The binder covered a surface of an actinomycete N-acetyltransferase formed by the enzyme's N-terminus, one face of a helix and a long, arginine-bearing loop.

Target sequence: MTDTRTWRLEAATPDAAPEIHGLRERLADWLHEKGIQQWPRGEVTLDRIASEIERAEWHCVRLPELGVVAGMRVLWSDPDFWGEDTTPAVYVHGLMVDRSMARTGMGTFLLESAADLGRAAGVDTLRLDCAESNDVLRSYYAAHGFREVGRHVVRGLFPVTLFERLIDRNAATSPR

Starting minibinder, 67 residues: DIYILEEYANEENDYYIASVYTRNPDSDKYTLYNIILKKGKWRIIYIDENYDPDKDDDDDDAYPMIF

Co-folded model of the target and the binder:
Amino acid sequence: MTDTRTWRLEAATPDAAPEIHGLRERLADWLHEKGIQQWPRGEVTLDRIASEIERAEWHCVRLPELGVVAGMRVLWSDPDFWGEDTTPAVYVHGLMVDRSMARTGMGTFLLESAADLGRAAGVDTLRLDCAESNDVLRSYYAAHGFREVGRHVVRGLFPVTLFERLIDRNAATSPR
Amino acid sequence: DIYILEEYANEENDYYIASVYTRNPDSDKYTLYNIILKKGKWRIIYIDENYDPDKDDDDDDAYPMIF
């Protein structure tokens, strides 16, 4: 049994690449079963995730005997989505929670952990995006204090909504 | 009564997950369980004794995914 006080975000090591890739593919299957057109199967290869881990971009949560149950890609610039924006910010992509952890608060834990990473790096803005057509995610981020600040069309084909939230500097004073 | 909120099977990893809930004997609330079967071993990995199924459509963690 898991307790939210025992969750720890860790930088992914190369041996986590198959588990992170597997998590993404399982979530792609789950999205397809729900009729949500967001992550196509096979869009992100194992080799791509391994390269991103080598660049220290991935973080994950492991549970005993279960392995990787959650993860996210964390960047410090995102010109492909945000252009030549000079705002000091932390950027999250690929935020994933395994369905076994649904309704546990793991999604909130990942977002607050991203804010903690930003705070430690001296930035005060957390940024992410989701498909413009995904009303559930847009409402989810609004409920987590994000505001819509822009729009981008990925590769000229796929519109996303851009979100940002201020990082609360007092939230990092307590252990997690 | 046991209500199945969600089930998911993944043959490649030989595991199955379910979110289920049942009425508490002592209150108006329900208890939610997240259950996994992996490598032939069952685990209850999460329990929420204050689950409200009428508010599940507003559960912020139901779709915690981004592009």

Four binder strands lay across target residues T2, W30, L66 and R99 to T104, while the binder's tail reached toward W39 and Y140. All structures and binding effects described here were computed, and none was measured. Each step mutated the parent sequence, meaning the best design up to that point.

## Step 1: N13→G + K41→E

Binder N13 only grazed target R26, and binder K41 had no lasting partner. The variant was predicted to roughly match the parent sequence and was not kept. Neither new residue held a contact, suggesting that these positions contributed little here.

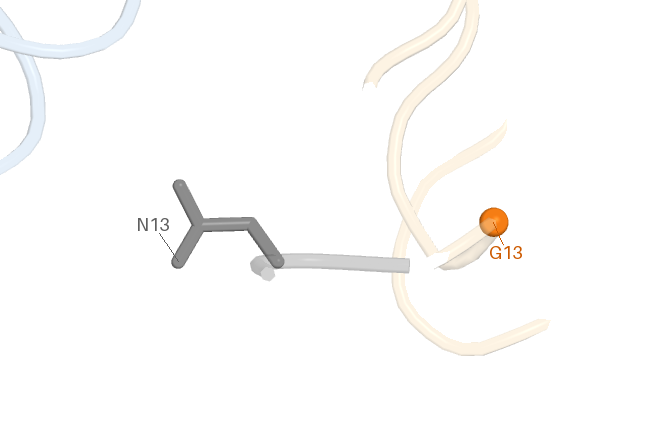
N13→G, with the old binder laid onto the new pose, the old side chain gray and the new orange; target residues, blue elsewhere, are too distant to draw. These views use one predicted model apiece and draw its polar contacts as dashes; some don't hold up in repeat predictions, and the text doesn't count them.

## Step 2: S19→L + D59→Y + M65→L

Binder S19 brushed target R103, D59 rested against that arginine, and M65 lay on target L27 and W30. Per the model, these mutations probably boosted affinity, and the variant became the parent sequence. L19 packed against target A102 and R103, Y59 stayed on R103, and L65 moved to target L95. Binder D60 also gained a hydrogen bond to the target backbone at G107. Fuller nonpolar packing around the loop may have helped, although no single mutation could be credited.

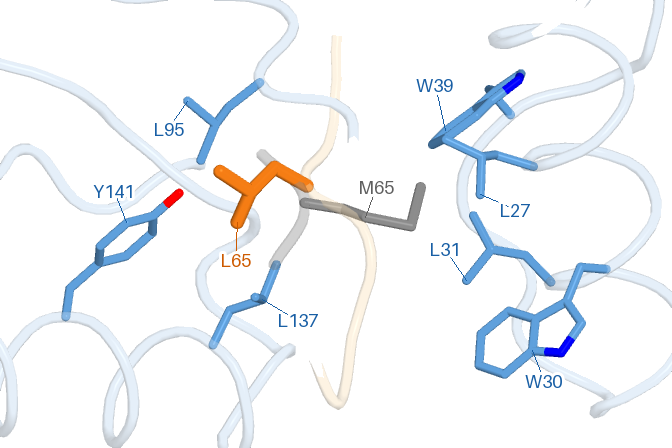
M65→L among target L27, W30, L95 and Y141.

## Step 3: I45→W + D56→W + Y63→S

Binder I45 paired its backbone with target T2 and touched L66 and S100. Binder D56 formed a salt bridge with target R103, and Y63 contacted target I36, N134, V136 and L137. With these mutations, the modelled association deteriorated sharply. The binder shifted, W45 lost the backbone pairing, W56 moved to target V136, and S63 met target M96. The bulky tryptophans may not have suited the original arrangement.

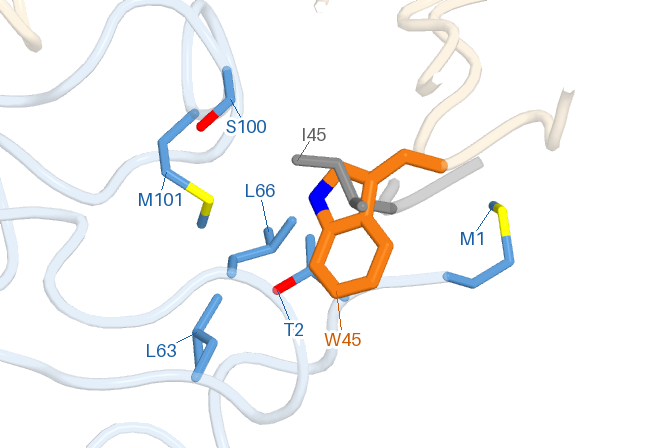
I45→W beside target T2, L63, L66 and S100.

## Step 4: N10→D + Y46→F + A62→G

Binder N10 hydrogen-bonded to target D29, Y46 leaned on target T104, and the A62 backbone bonded to target R99. Judged against the parent sequence, the set conferred essentially no change in predicted binding and was dropped. D10 faced the like charge of D29, F46 retained T104, and G62 lost its bond. New salt bridges from binder D61 to target R99 and R103 possibly compensated.

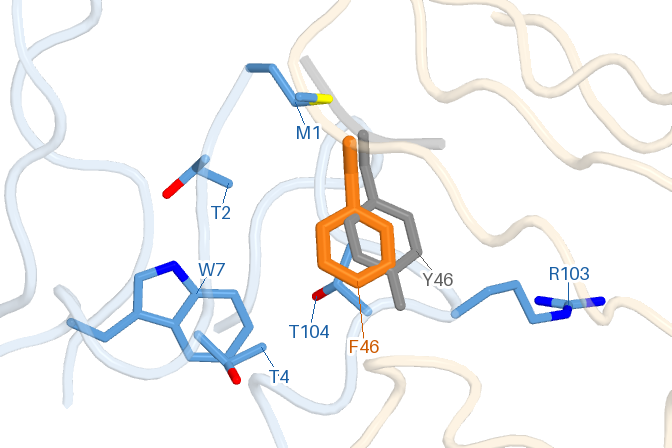
Y46→F near target T4, W7 and T104.

## Step 5: E6→L + D56→Y

Binder E6 hydrogen-bonded to target W30 and paired with R99 and R103, the latter shared with binder D56. Mutated in this way, the binder was expected to bind far less strongly. No reliable pose emerged, perhaps because two acidic partners of the arginines had been removed together.

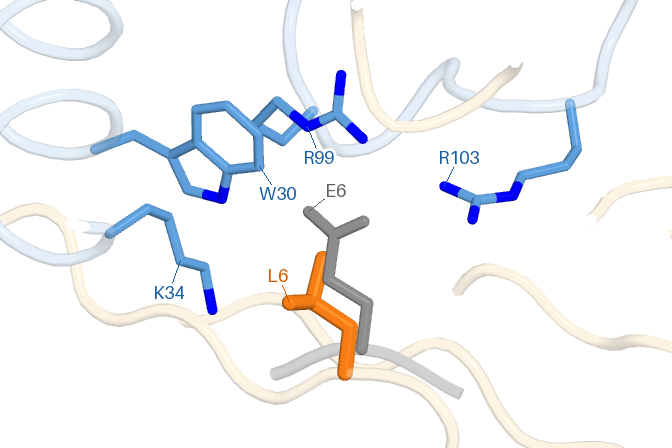
E6→L laid onto the earlier pose, with target W30, R99 and R103.

## Step 6: Y8→I + I17→D

Binder Y8 lay along target D29, W30 and E33, while I17 covered target R99 and S100. The predicted result of replacing both was a large loss of binding. The complex could not be placed with confidence. Losing an aromatic face and putting charge at a packing position were both plausible causes.

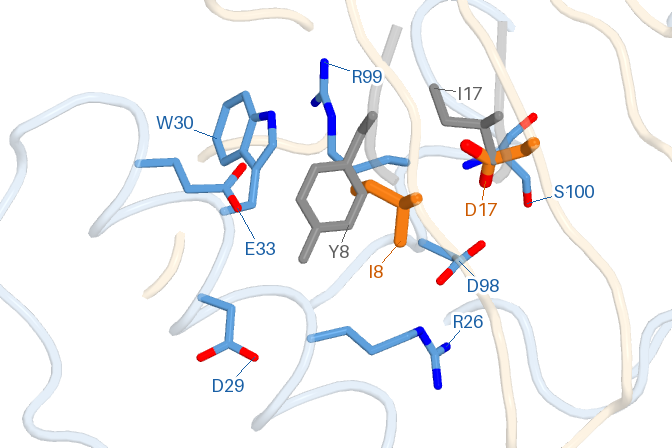
Y8→I + I17→D with target D29, W30, E33, R99 and S100.

## Step 7: K41→Y + D61→F + P64→Y

In the current parent sequence, K41 paired with target E65, P64 touched target W30, and D61 contacted target V97, R99, A102 and G107. The variant underperformed that parent by a wide computed margin. In a shifted pose, Y41 had no stable partner, and F61 and Y64 made only glancing contacts. Losing the hydrogen bonds of D61 may have loosened the tail.

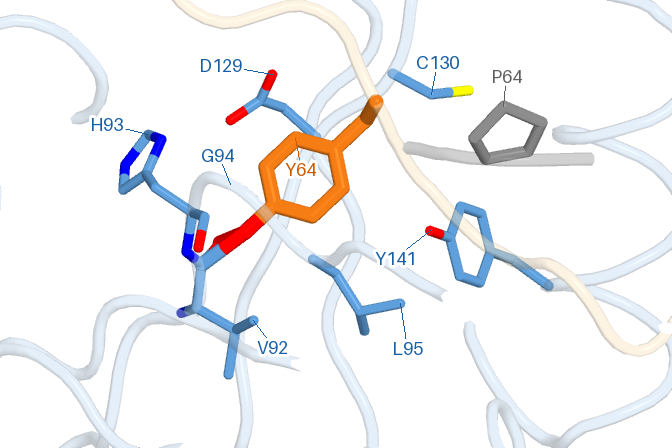
P64→Y, with the old binder laid onto the new pose, near target V92, H93, L95 and Y141.

## Step 8: R43→K + Y46→N

Binder R43 formed a salt bridge with target E65, and Y46 sat against target T104. According to the model, the pair probably lowered affinity. K43 preserved the bridge and N46 touched target T2 and T104, but binder D60 lost its backbone bond to target R103. The local contacts did not readily explain the decline.

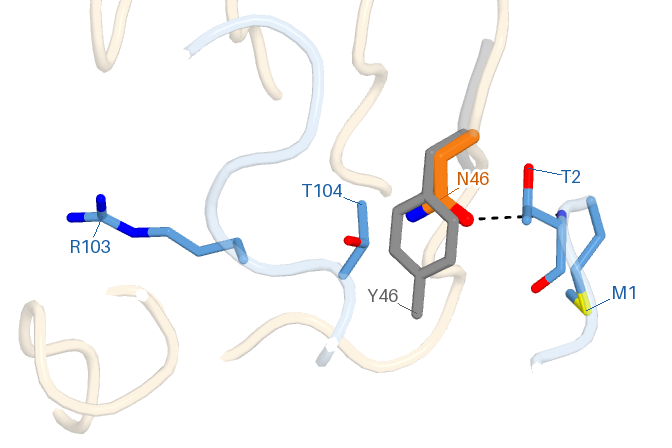
Y46→N beside target T2, R103 and T104.

## Step 9: K41→V + I45→K

Binder K41 engaged target E65, and I45 joined target T2, L66 and S100. With both replaced, the predicted association weakened greatly. V41 made no steady contact, and K45 lay against target L66 and M101 without the backbone bond to T2. Lysine may have been a poor substitute for a branched, hydrophobic residue that favors strands.

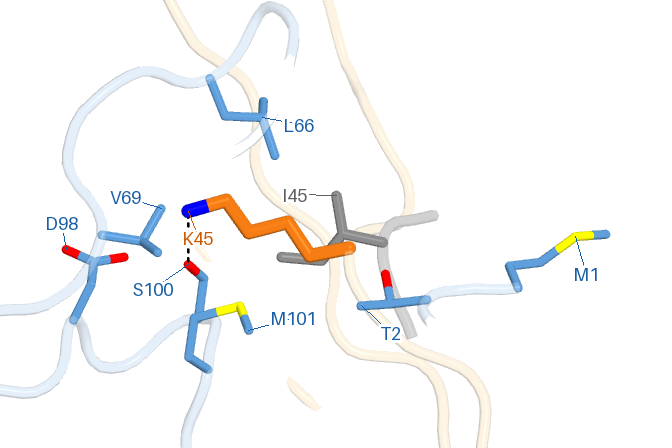
I45→K with target T2, L66, S100 and M101.

## Step 10: D60→S + D61→K + F67→M

Binder D60 hydrogen-bonded to target R103, G107, T108 and Y140, D61 bonded to target R99 and G107, and F67 skimmed target W39 and G94. Relative to the parent sequence, the mutations conferred greatly diminished predicted binding. No dependable pose was found. Disruption of the aspartates' polar network seemed the likeliest cause, though it was not isolated.

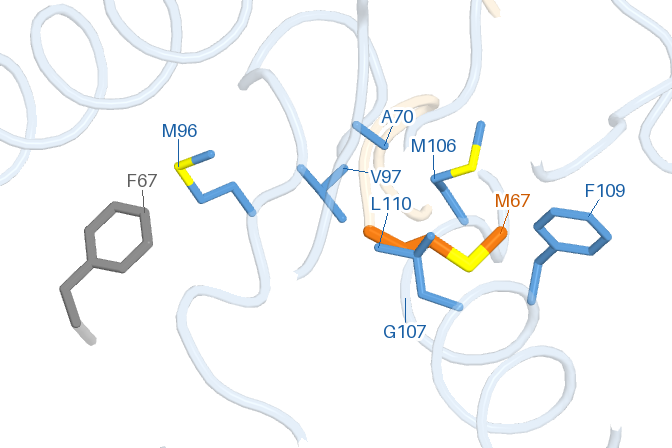
F67→M laid onto the earlier pose, near target M96, V97, M106 and F109.

## Step 11: Y15→F + Y46→L

Binder Y15 rested on target R26 and hydrogen-bonded to D98, while Y46 contacted target T104. So altered, the binder was predicted to bind much more weakly. F15 kept R26 but, lacking a hydroxyl, lost D98, and L46 found no lasting partner. Binder L5 and E6 also lost target R103, suggesting that the disturbance spread across the sheet.

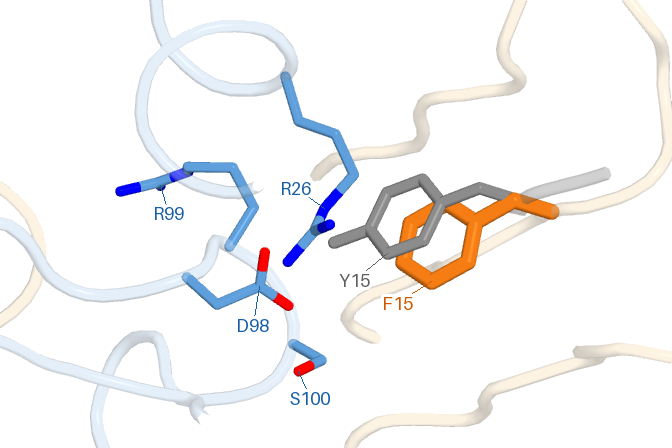
Y15→F beside target R26 and D98.

## Step 12: I36→H + I44→Y

Binder I36 packed against target L66 and S100, whereas I44 scarcely reached target M1. Taking on these mutations brought a severe loss of modelled binding. H36 hydrogen-bonded to the S100 backbone and Y44 to target E65, but the binder shifted, separating its E6 from target R103 and breaking the bond from Y15 to target D98. The new bonds apparently did not repay those losses.

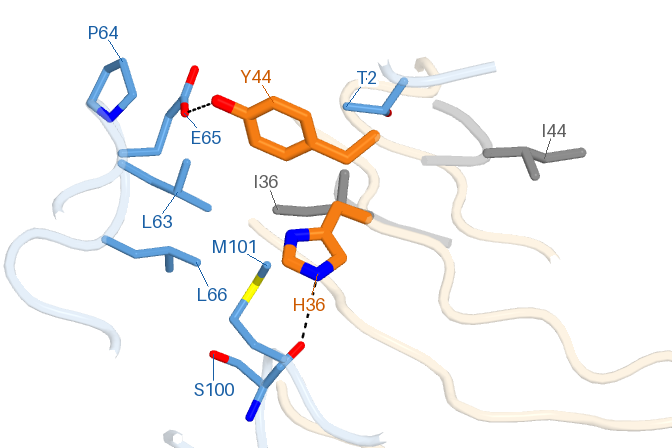
I36→H + I44→Y, with the old binder laid onto the new pose, near target E65, L66 and S100.

## Step 13: E6→D + Y8→N + L32→D

Binder E6 held target W30, R99 and R103, Y8 covered the target helix, and L32 lay against R103. The set was predicted to underperform the parent sequence. In an altered pose, D6 kept W30 and R99 but lost R103, N8 moved to target R26, and D32 hardly met R103. The added charge seemingly could not replace leucine's packing against the arginine.

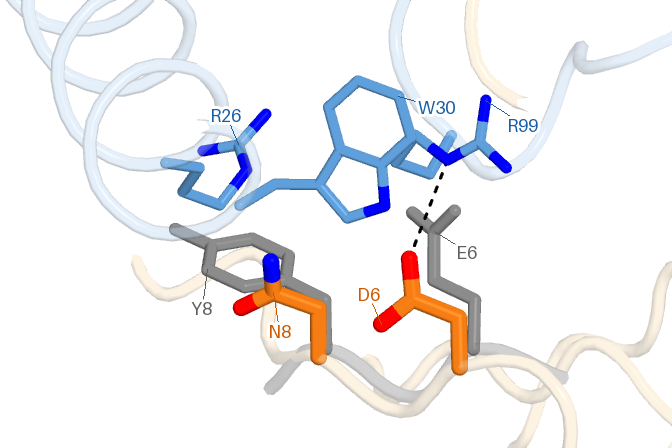
E6→D + Y8→N, with the old binder laid onto the new pose, near target R26, W30 and R99.

## Step 14: E6→D + Y46→G + P64→Y

Binder E6 bridged target R99 and R103, Y46 touched target T104, and P64 lay on target W30. Per the model, these mutations probably left affinity about unchanged, and they were not retained. The pose moved: D6 kept R99 but approached the like charge of target E33, and G46 lost contact. Packing of Y64 against target L31 and Q38 may have offset this, although that tyrosine had found little purchase in step 7.

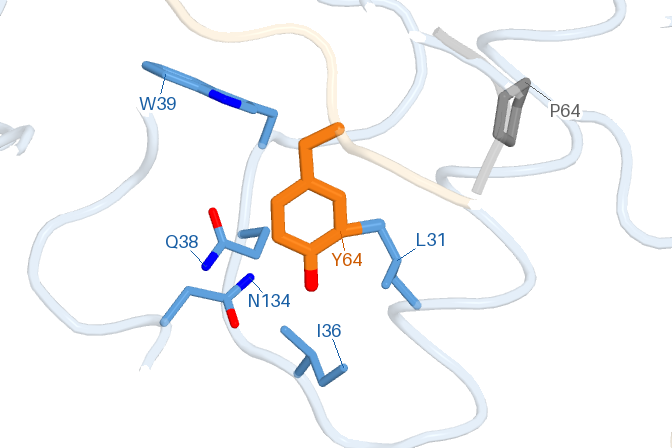
P64→Y, with the old binder laid onto the new pose, near target L31, Q38 and W39.

## Step 15: N34→M + Y46→Q + D56→Y

Binder N34 hydrogen-bonded to the target backbone at S100 and A102, Y46 met target T104, and D56 paired with target R103. With these mutations, the computed association deteriorated markedly, and no trustworthy pose remained. Methionine cannot reproduce an amide's hydrogen bonds, nor tyrosine a salt bridge, so either loss could have contributed.

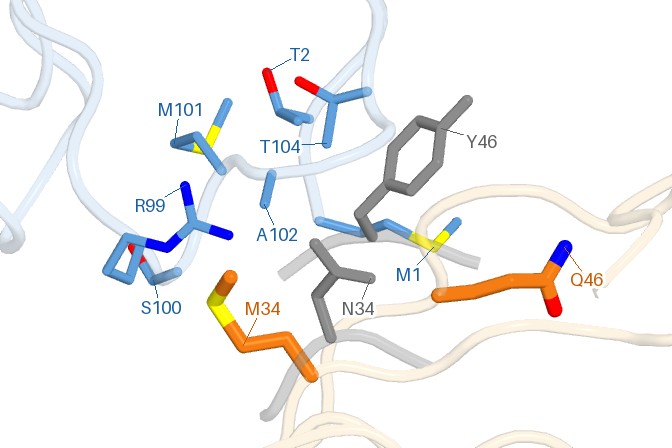
N34→M + Y46→Q laid onto the earlier pose, with target S100, A102 and T104.

## Step 16: R43→K + Y46→F

Binder R43 paired with target E65, and Y46 rested on target T104. Judged against the parent sequence, the pair conferred improved predicted binding and was carried forward. K43 only grazed E65, while F46 packed against target T4 as well as T104. This variant differed from that of step 8 only at position 46, so phenylalanine was favored over asparagine there, perhaps through better nonpolar packing. Its advantage over tyrosine was not isolated, and the F46 variant of step 4 had shown no gain.

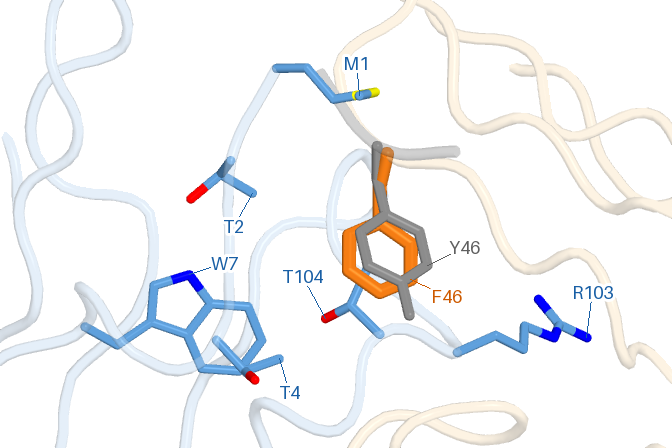
Y46→F with target T2, T4, W7 and T104.

## The final design and the target's preferences

The best design, S19→L + R43→K + Y46→F + D59→Y + M65→L, had a confidently modelled interface and was predicted to bind far better than the starting sequence.

Final sequence: DIYILEEYANEENDYYIALVYTRNPDSDKYTLYNIILKKGKWKIIFIDENYDPDKDDDYDDAYPLIF

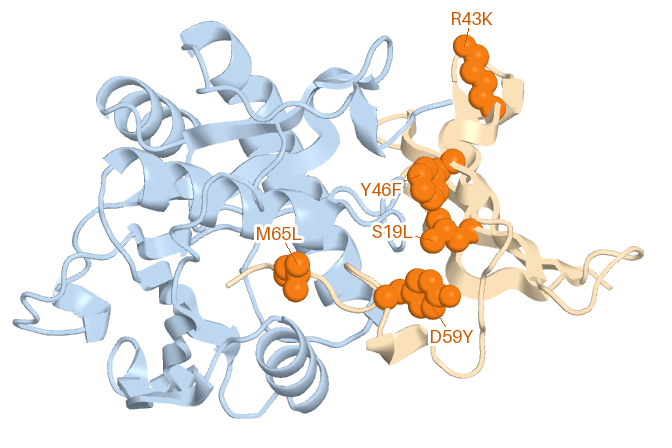
The final complex, with the target pale blue, the binder pale orange and side chains that differ from the start as orange spheres.

Because mutations came in groups, preferences at single positions remained largely inferences. The predictions favored a binder that surrounded the target's R99 to T104 loop with two kinds of chemistry: acids at binder positions 6 and 56 to pair with the arginines, and nonpolar or aromatic side chains at 17, 19, 32 and 59 to pack against the loop. They also favored keeping the hydrogen bonds of binder Y15, N34, D60 and D61, an aromatic ring at position 8 against the helix, and leucine at 65 beside target L95. Near target L66 and the N-terminus, isoleucines at 36 and 45 and phenylalanine at 46, accompanied by K43, served best, although one rearranged pose tolerated glycine at 46. The changes to avoid, on these predictions, were charge at packing positions 17, 32 and 45, tryptophan at 45, and aromatic replacements for D56 or D61.